Engineer: The target is a bacterial methylated-DNA--protein-cysteine methyltransferase, with this sequence: MTRGHFYTVFRTAAGWMGLLGSGAGLRRVVLPQGSESEVRRALGDDAIFSPDFFTDIVARLTAYFEGERVDFRDKLDFSPATGFQRAVWRAARRIPYGETRSYGWLAGQIGRPGAARAVGQALGRNPLPVIVPCHRVLGGGGGLGGYRGGLEVKRFLLRLEAGNDPA

The starting minibinder is: MTIEELLDLIEELKPTPRTRRWLRRVREERRRSGGGRLSPETREAIARVFRRTVARAFLAAMARNPEFRAEASAKLDRLDRLMDEALRR

A model of the two together, with the target as the first chain:
């Protein structure tokens, strides 16, 4: 799985994070953890430690958790995903920083009106949280729905984006 | 909670240097007005800075201590009520 991939582990204001990727693009993000070793265990054994490969995306994720508005237009590698999952994740990437959309809206965007439940399932399997902003997709009544890192993490990511630094 | 206590809390949550400079300007504004009411714009900015600063601190706390996660939403709701109260004054 991770053969031919590079990884890094880095510190942010929200905790330790990790990245996995290759020349084909970013493949996995590890959401903030309490220690460097927890992140390393989540990334698998076969990848090569190569922080220089990730310098730019690390800087942007670090800035994101400082509260800066950041766009993630990085090349992503969705190669093991289904066509439906890829469509969902690409549509989610179009949701601007600080904004939210419903599961139904996303289903409409991919030409599958009525598929809101399936959209939610695909978002729950998102390998690149934050970069693919599944936290910006909410239930029809504004409810959080689900989230890979837990609903509290989703709530706090949304709150982080809503609180722009005035200076 | 008073506005001064709210500003102190933001400072304790380790804001960025840019936010610290901004907080100093807010405190100067209050001193020049004799502790008078802050502008609506400044009050909105304080609320945004508070929400962002707390969110960042809580993400870090949840990462360090998974057991904190069970309390995080309730603590956030209490802090929001205190912020709202402070800013109405």
């Amino acid at each position: 799985m991770t053969r031919g991939h590079f990884y890094t582990v880095f510190r942010t204001a929200a905790g330790w994070m990790g990245l996995l990727g290759s020349g084909a693009g970013l493949r996995r993000v590890v959401l903030p953890q309490g220690s460097e070793s927890e992140v390393r265990r989540a990334l698998g054994d076969d990848a090569i430690f190569s922080p220089d490969f990730f310098t730019d995306i690390v800087a942007r994720l670090t800035a994101y958790f400082e509260g800066e508005r950041v766009d993630f237009r990085d090349k992503l590698d969705f190669s093991p995903a289904t066509g439906f999952q890829r469509a969902v994740w690409r549509a989610a990437r179009r949701i601007p920083y600080g904004e939210t959309r419903s599961y139904g809206w996303l289903a409409g965007q991919i030409g599958r009106p009525g598929a809101a439940r399936a959209v939610g399932q695909a978002l729950g399997r998102n390998p690149l949280p934050v970069i693919v902003p599944c936290h910006r997709v909410l239930g029809g009544g504004g409810g959080l729905g689900g989230y890979r890192g837990g609903l509290e993490v989703k709530r706090f990511l949304l709150r982080l984006e809503a609180g722009n630094d005035p200076a | 909670m008073t506005i001064e206590e709210l500003l102190d809390l933001i400072e304790e949550l380790k804001p960025t240097p840019r936010t610290r400079r901004w907080l100093r300007r807010v405190r100067e504004e209050r001193r020049r007005s004799g502790g008078g009411r802050l502008s609506p714009e400044t009050r909105e900015a304080i609320a945004r800075v508070f929400r962002r600063t707390v969110a960042r601190a809580f993400l870090a706390a949840m990462a360090r201590n998974p057991e904190f996660r069970a309390e995080a939403s309730a603590k956030l709701d209490r802090l929001d009520r205190l912020m709202d109260e402070a800013l109405r004054r």

Analyst: All structures and binding effects here are model predictions, so experiments might show something different.

Engineer: The first candidate changes the binder's leucine 59 to phenylalanine and aspartate 80 to glutamate. Leu59 rests on the target's Phe65, Val153 and Phe156, and Asp80 forms a salt bridge with its Arg159. What happens?

Analyst: The pair is predicted to weaken binding. Glu80 keeps the bridge, while Phe59 trades the target's Phe65 and Phe156 for Ala14, Pro32 and Leu157. The binder's Arg51 also loses a backbone hydrogen bond with target Arg159. The ring may fit less well than leucine.

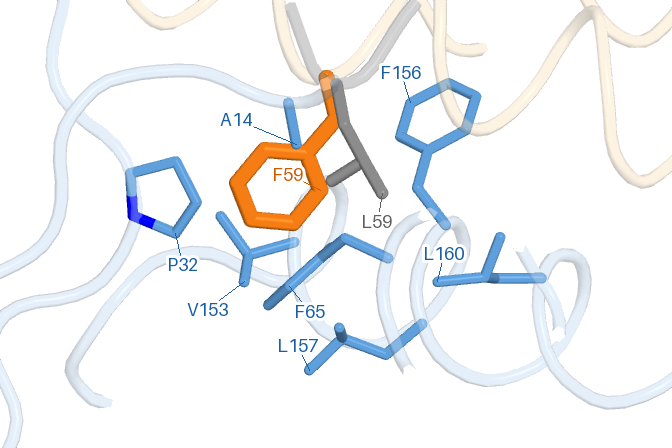
Leucine 59 to phenylalanine near target Phe65, Val153 and Phe156, with the old side chain gray, the new one orange and target residues blue. Throughout, dashed lines are the polar contacts of just the one model drawn; some don't hold up in repeat predictions, and the text doesn't count them.

Engineer: At those same positions, what about leucine 59 to arginine and aspartate 80 to histidine?

Analyst: That comes out far behind in the prediction, with no reliable binding arrangement. Arginine would bring charge into a hydrophobic patch, and histidine would give up the acid facing target Arg159. Either could be costly.

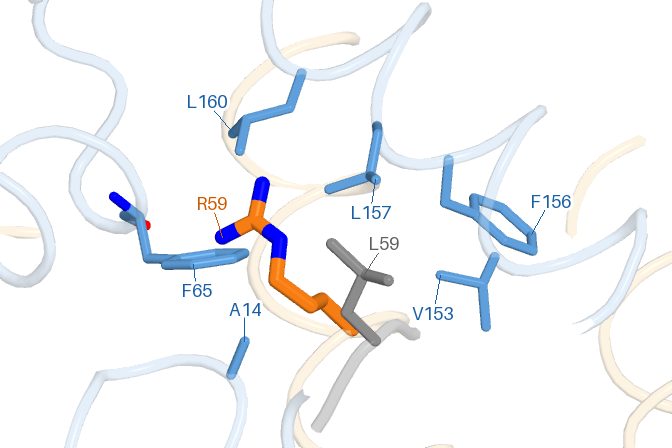
Leucine 59 to arginine, overlaid on the parent's pose near target Phe65, Val153 and Phe156.

Engineer: Take arginine 18 to aspartate and alanine 55 to aspartate. Arg18 touches target Ala167, and Ala55 sits against target Phe156, Arg159 and Leu160.

Analyst: This is expected to hurt greatly, and the placement becomes uncertain. Despite the nearby arginine, position 55 may be too snug and greasy for a carboxylate, though the other edit could contribute.

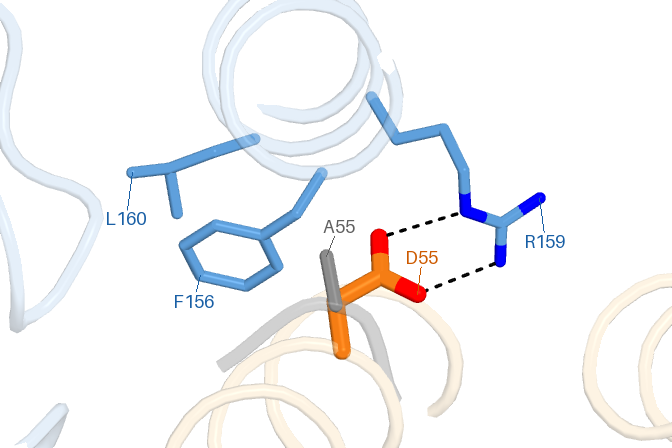
Alanine 55 to aspartate beside target Phe156, Arg159 and Leu160.

Engineer: How about alanine 45 to glutamate with arginine 51 to leucine? Ala45 grazes target Pro166, while Arg51 lies against target Arg159 and makes that backbone hydrogen bond.

Analyst: Binding is predicted to weaken sharply, and no dependable complex emerges. Leucine may not replace the packing of arginine's long side chain, but the edits cannot be separated.

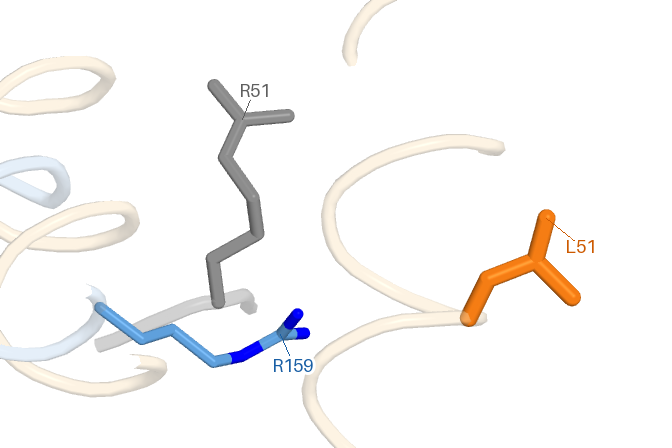
Arginine 51 to leucine, overlaid on the parent's pose beside target Arg159.

Engineer: Suppose alanine 55 to aspartate comes with phenylalanine 58 to methionine. Both original residues touch target Phe156.

Analyst: It falls far behind in the prediction, again without a trustworthy fit. Asp55 is common to both poor results, which strengthens the suspicion that burying an acid there is costly.

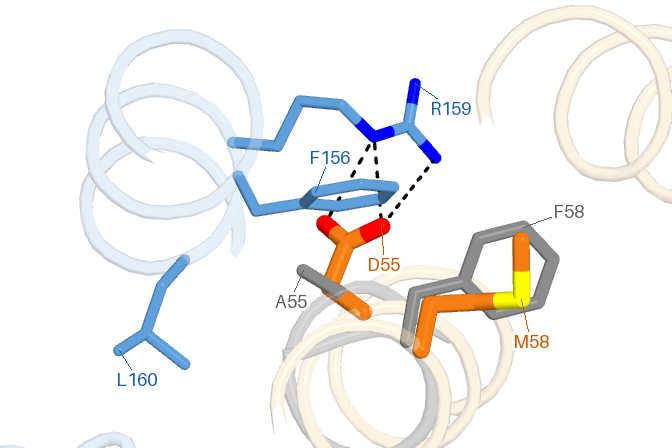
Alanine 55 to aspartate and phenylalanine 58 to methionine near target Phe156, Arg159 and Leu160.

Engineer: On the binder's fourth helix, consider leucine 76 to lysine and aspartate 80 to alanine. Leu76 contacts target Arg155, Phe156 and Arg159, the last being Asp80's partner.

Analyst: These are expected to hurt. Lys76 puts positive charge near Arg159, and Ala80 loses the salt bridge. The binder's Ser73 and Asp77 also let go of target Arg155. This basic stretch probably prefers acidic partners.

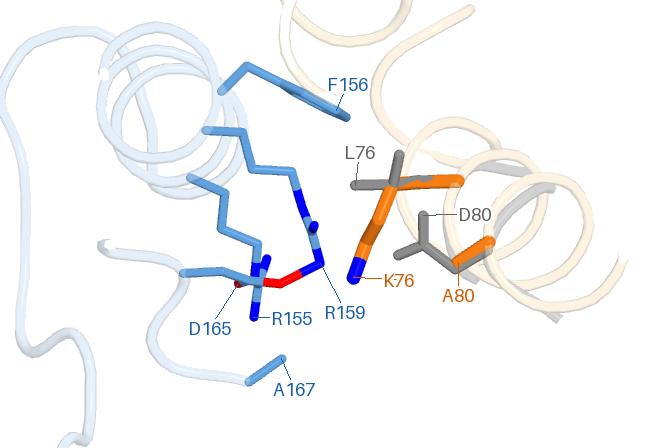
Leucine 76 to lysine and aspartate 80 to alanine near target Arg155, Phe156 and Arg159.

Engineer: What of arginine 52 to glutamate and alanine 72 to isoleucine? Arg52 hydrogen-bonds to the backbone of target Gly163 and pairs with target Asp165. Ala72 touches target Phe156.

Analyst: The prediction puts this far behind and cannot place the binder with confidence. Glutamate could repel Asp165, and isoleucine could crowd Phe156.

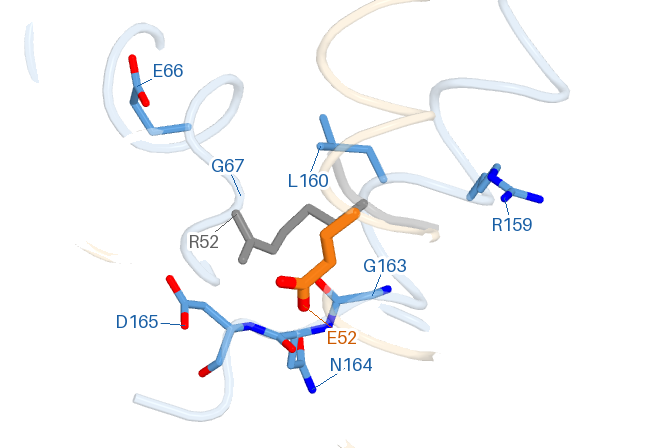
Arginine 52 to glutamate, overlaid on the parent's pose near target Gly163 and Asp165.

Engineer: Now tryptophan 22 to tyrosine and valine 54 to threonine. Trp22 leans on the target's tail at Pro166 and Ala167, while Val54 has no consistent contact.

Analyst: Together they are predicted to strengthen binding greatly, and this candidate becomes the parent sequence. Tyr22 loses the tail contacts, while Thr54 hydrogen-bonds to target Arg159. Adding a hydroxyl at nearly the same size plausibly helps, though neither edit is tested alone.

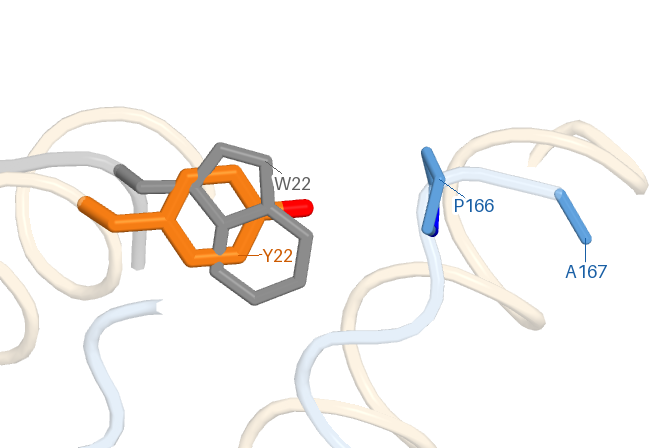
Tryptophan 22 to tyrosine near target Pro166 and Ala167.

Engineer: From there, what about arginine 56 to isoleucine and methionine 62 to leucine? Arg56 touches target Ala13 and hydrogen-bonds to the backbone of target Glu66. Met62 contacts target Glu152, Val153 and Phe156.

Analyst: This comes out ahead in the prediction, so both edits join the parent sequence. Ile56 nestles among the target's Ala13, Phe65, Glu66 and Leu160, while Leu62 keeps Glu152 and Phe156. Broader hydrophobic packing at 56 may outweigh the lost hydrogen bond.

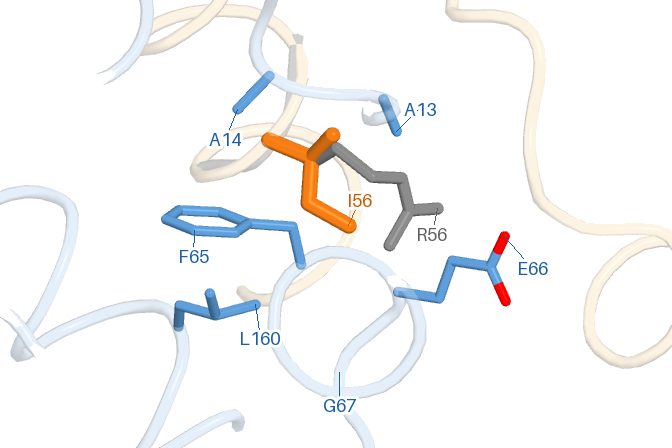
Arginine 56 to isoleucine among target Ala13, Phe65, Glu66 and Leu160.

Engineer: Consider glycine 36 to valine with leucine 59 to arginine. Gly36 is in a loop without lasting target contact. Leu59 now touches target Ala14, Phe65, Val153, Phe156 and Leu157.

Analyst: That is expected to hurt severely, and the binder's position is uncertain. As before, the hydrophobic pocket probably rejects a charge, although valine could also strain the loop.

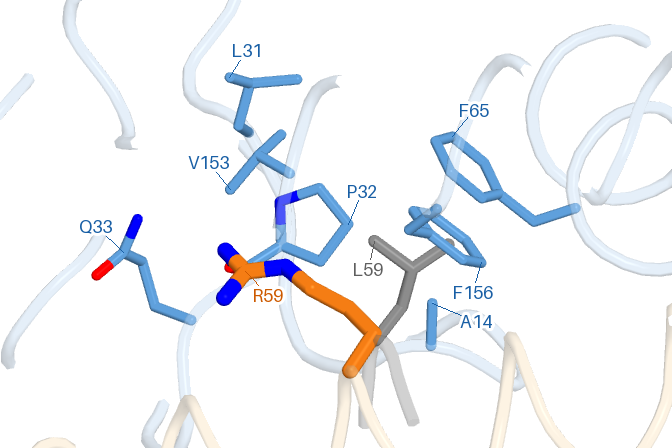
Leucine 59 to arginine near target Ala14, Phe65, Val153 and Phe156.

Engineer: And phenylalanine 50 to tyrosine with phenylalanine 58 to tyrosine? Phe50 only brushes target Arg159, and Phe58 lies on target Phe156.

Analyst: Predicted binding is essentially unchanged, so the parent sequence stays. Both tyrosines keep those contacts, suggesting there is room for the hydroxyls but little use for them.

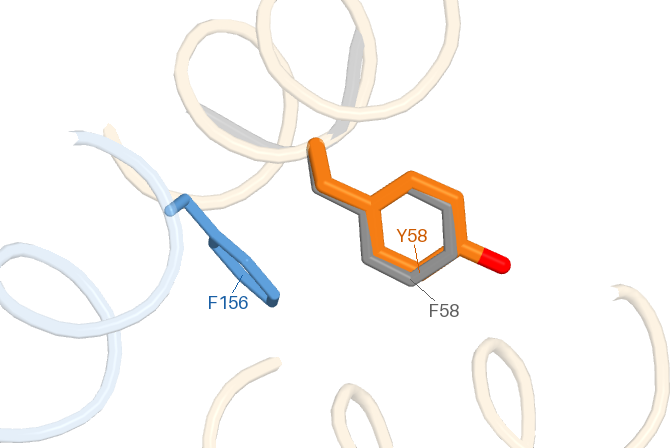
Phenylalanine 58 to tyrosine beside target Phe156.

Engineer: What about phenylalanine 50 to methionine and arginine 51 to glutamate, both next to target Arg159?

Analyst: They are predicted to weaken binding greatly, leaving no convincing arrangement. An acid near arginine might look attractive, but both candidates replacing Arg51 fare badly, so its packing may matter. Losing the ring at 50 could also contribute.

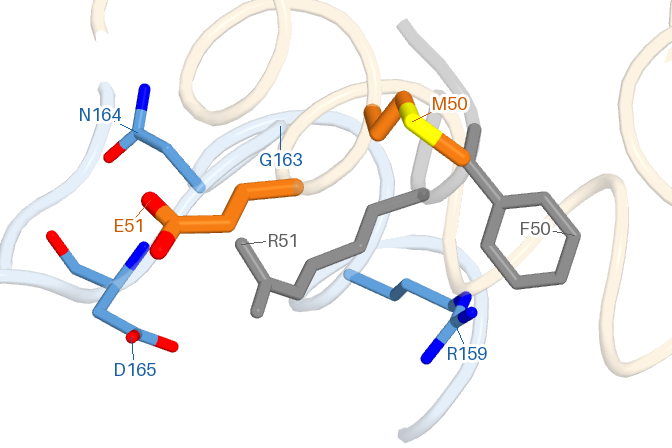
Arginine 51 to glutamate and phenylalanine 50 to methionine, overlaid on the parent's pose near target Arg159 and Asp165.

Engineer: Take phenylalanine 50 to valine and isoleucine 56 to aspartate. Phe50 is peripheral, while Ile56 contacts target Ala13, Phe65, Glu66 and Leu160.

Analyst: This lands far behind in the prediction, with no well-defined complex. Aspartate would sacrifice hydrophobic packing and bring negative charge near Glu66. Shrinking position 50 might also unsettle the binder.

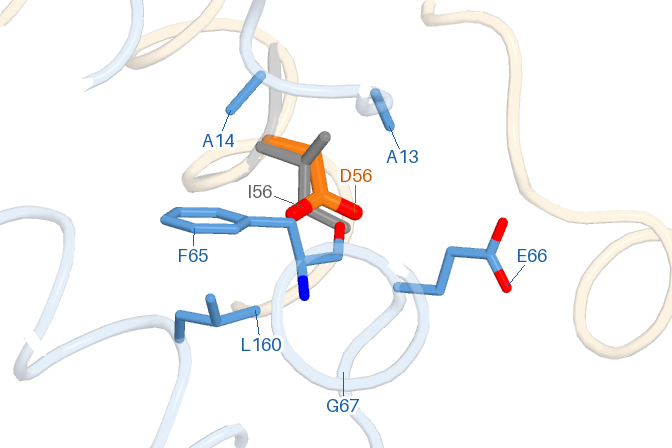
Isoleucine 56 to aspartate, overlaid on the parent's pose near target Phe65, Glu66 and Leu160.

Engineer: How do threonine 54 to isoleucine and phenylalanine 58 to leucine fare? Thr54 hydrogen-bonds to target Arg159, and Phe58 meets target Phe156.

Analyst: They are expected to hurt. Ile54 has no stable contact, while Leu58 still reaches Phe156. The missing hydroxyl and the missing ring are both plausible costs.

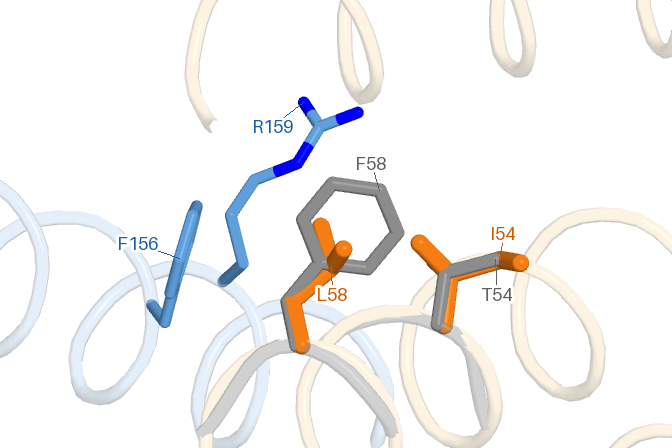
Phenylalanine 58 to leucine and threonine 54 to isoleucine near target Phe156 and Arg159.

Engineer: Then glutamate 44 to lysine with phenylalanine 58 to isoleucine? Glu44 has no regular contact, and Phe58 has Phe156.

Analyst: Binding is predicted to weaken. Lys44 stays off the interface and Ile58 still touches Phe156, but the binder's Leu59 loses target Ala14. Given the tyrosine and leucine results, an aromatic ring seems preferable at 58.

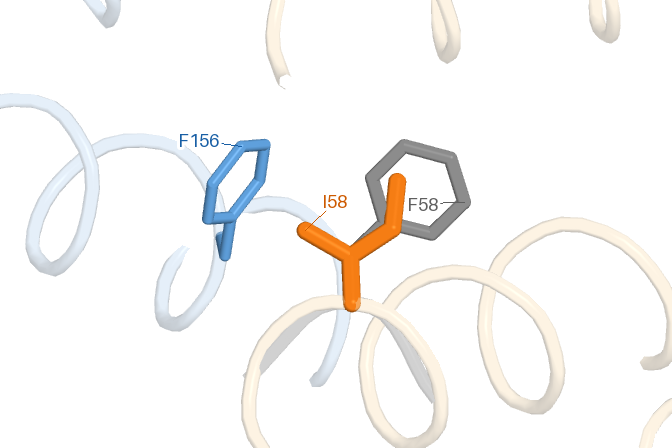
Phenylalanine 58 to isoleucine beside target Phe156.

Engineer: Consider arginine 52 to glutamate and alanine 63 to proline. Arg52 now rests on target Gly67 and Gly163. Ala63 touches target Pro32 and Gln33, and shares a backbone hydrogen bond with target Gly34.

Analyst: The pair comes out far behind in the prediction. The binder shifts, and neither new residue holds onto the target. Proline may distort the helix and its backbone contact, while Glu52 has already appeared in a poor candidate.

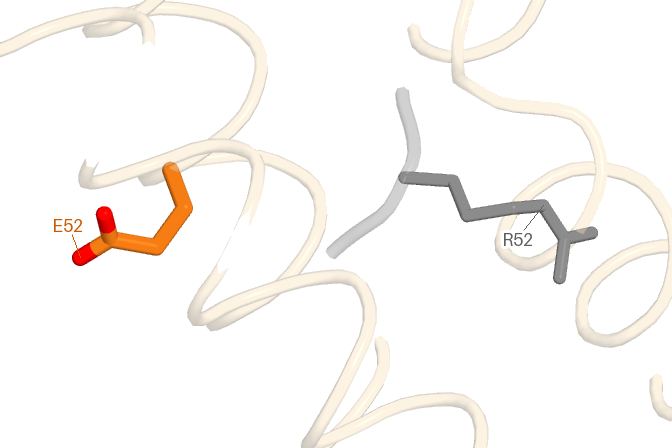
Arginine 52 to glutamate, with the parent overlaid on the new pose and no target residue close enough to draw.

Engineer: What about glutamate 44 to glutamine, off the interface, and leucine 59 to methionine, in the hydrophobic pocket?

Analyst: The prediction is about level, and the parent sequence stays. Gln44 makes no steady contact, and Met59 trades target Val153 for Leu160 while keeping its other neighbors. A flexible nonpolar chain apparently adapts where phenylalanine or arginine struggles.

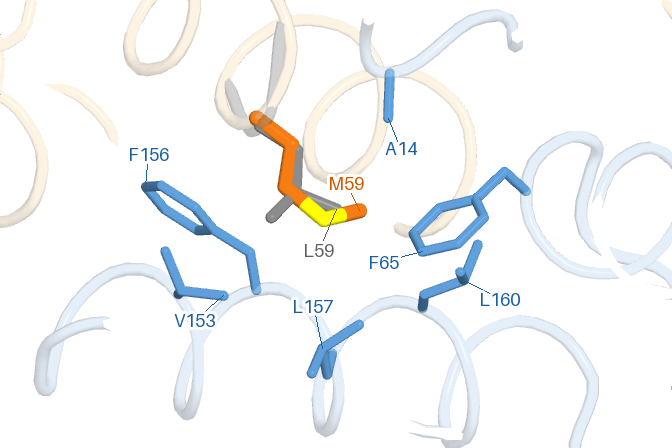
Leucine 59 to methionine among target Phe65, Val153, Phe156 and Leu160.

Engineer: And phenylalanine 50 to tyrosine with leucine 62 to phenylalanine? Phe50 skims target Arg159, and Leu62 contacts target Glu152 and Phe156.

Analyst: This is expected to hurt. Tyr50 keeps its light contact, while Phe62 swaps Phe156 for target Val153. The binder's Ser73 gains a hydrogen bond to Glu152, evidently without compensating. Since Tyr50 seemed harmless earlier, the bulkier ring at 62 is the likelier cause.

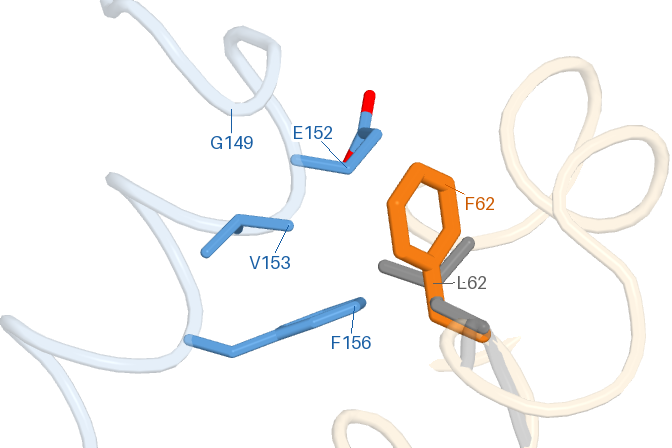
Leucine 62 to phenylalanine near target Glu152, Val153 and Phe156.

Engineer: Which design is best overall?

Analyst: The parent sequence carrying Tyr22, Thr54, Ile56 and Leu62 comes out far ahead of the start, with a confidently predicted interface. It reads: MTIEELLDLIEELKPTPRTRRYLRRVREERRRSGGGRLSPETREAIARVFRRTTAIAFLAALARNPEFRAEASAKLDRLDRLMDEALRR

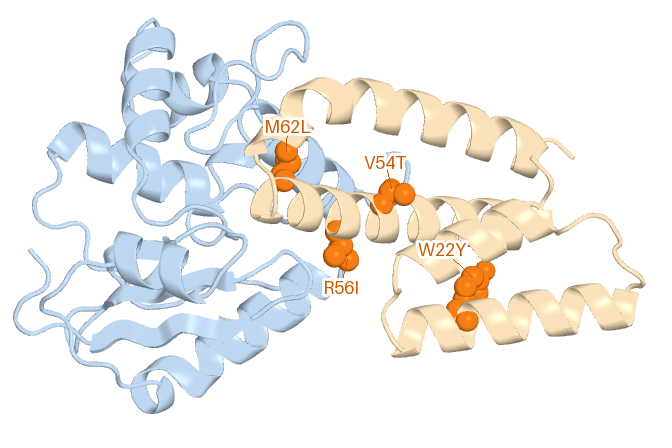
The final complex, with the target pale blue, the binder pale orange and side chains that differ from the start as orange spheres.

Engineer: So what does this target want from a binder?

Analyst: The predictions favor a hydrophobic face on the binder's third helix, covering the target's Phe65, Val153, Phe156, Leu157 and Leu160. That means small alanine at 55, isoleucine at 56, phenylalanine or tyrosine at 58, leucine or methionine at 59, and leucine at 62. Ala63 meets the target's Pro32 to Gly34 loop, and Ala72 and Leu76 flank its Phe156.

Around that core, they favor Thr54 and Asp80 facing target Arg159, Ser73 and Asp77 facing target Arg155, and keeping the binder's Arg51 and Arg52. They disfavor acids at 55 and 56, arginine at 59, phenylalanine at 59 or 62, lysine at 76 and proline at 63. Because every edit comes paired with another, these single-position preferences remain inferences.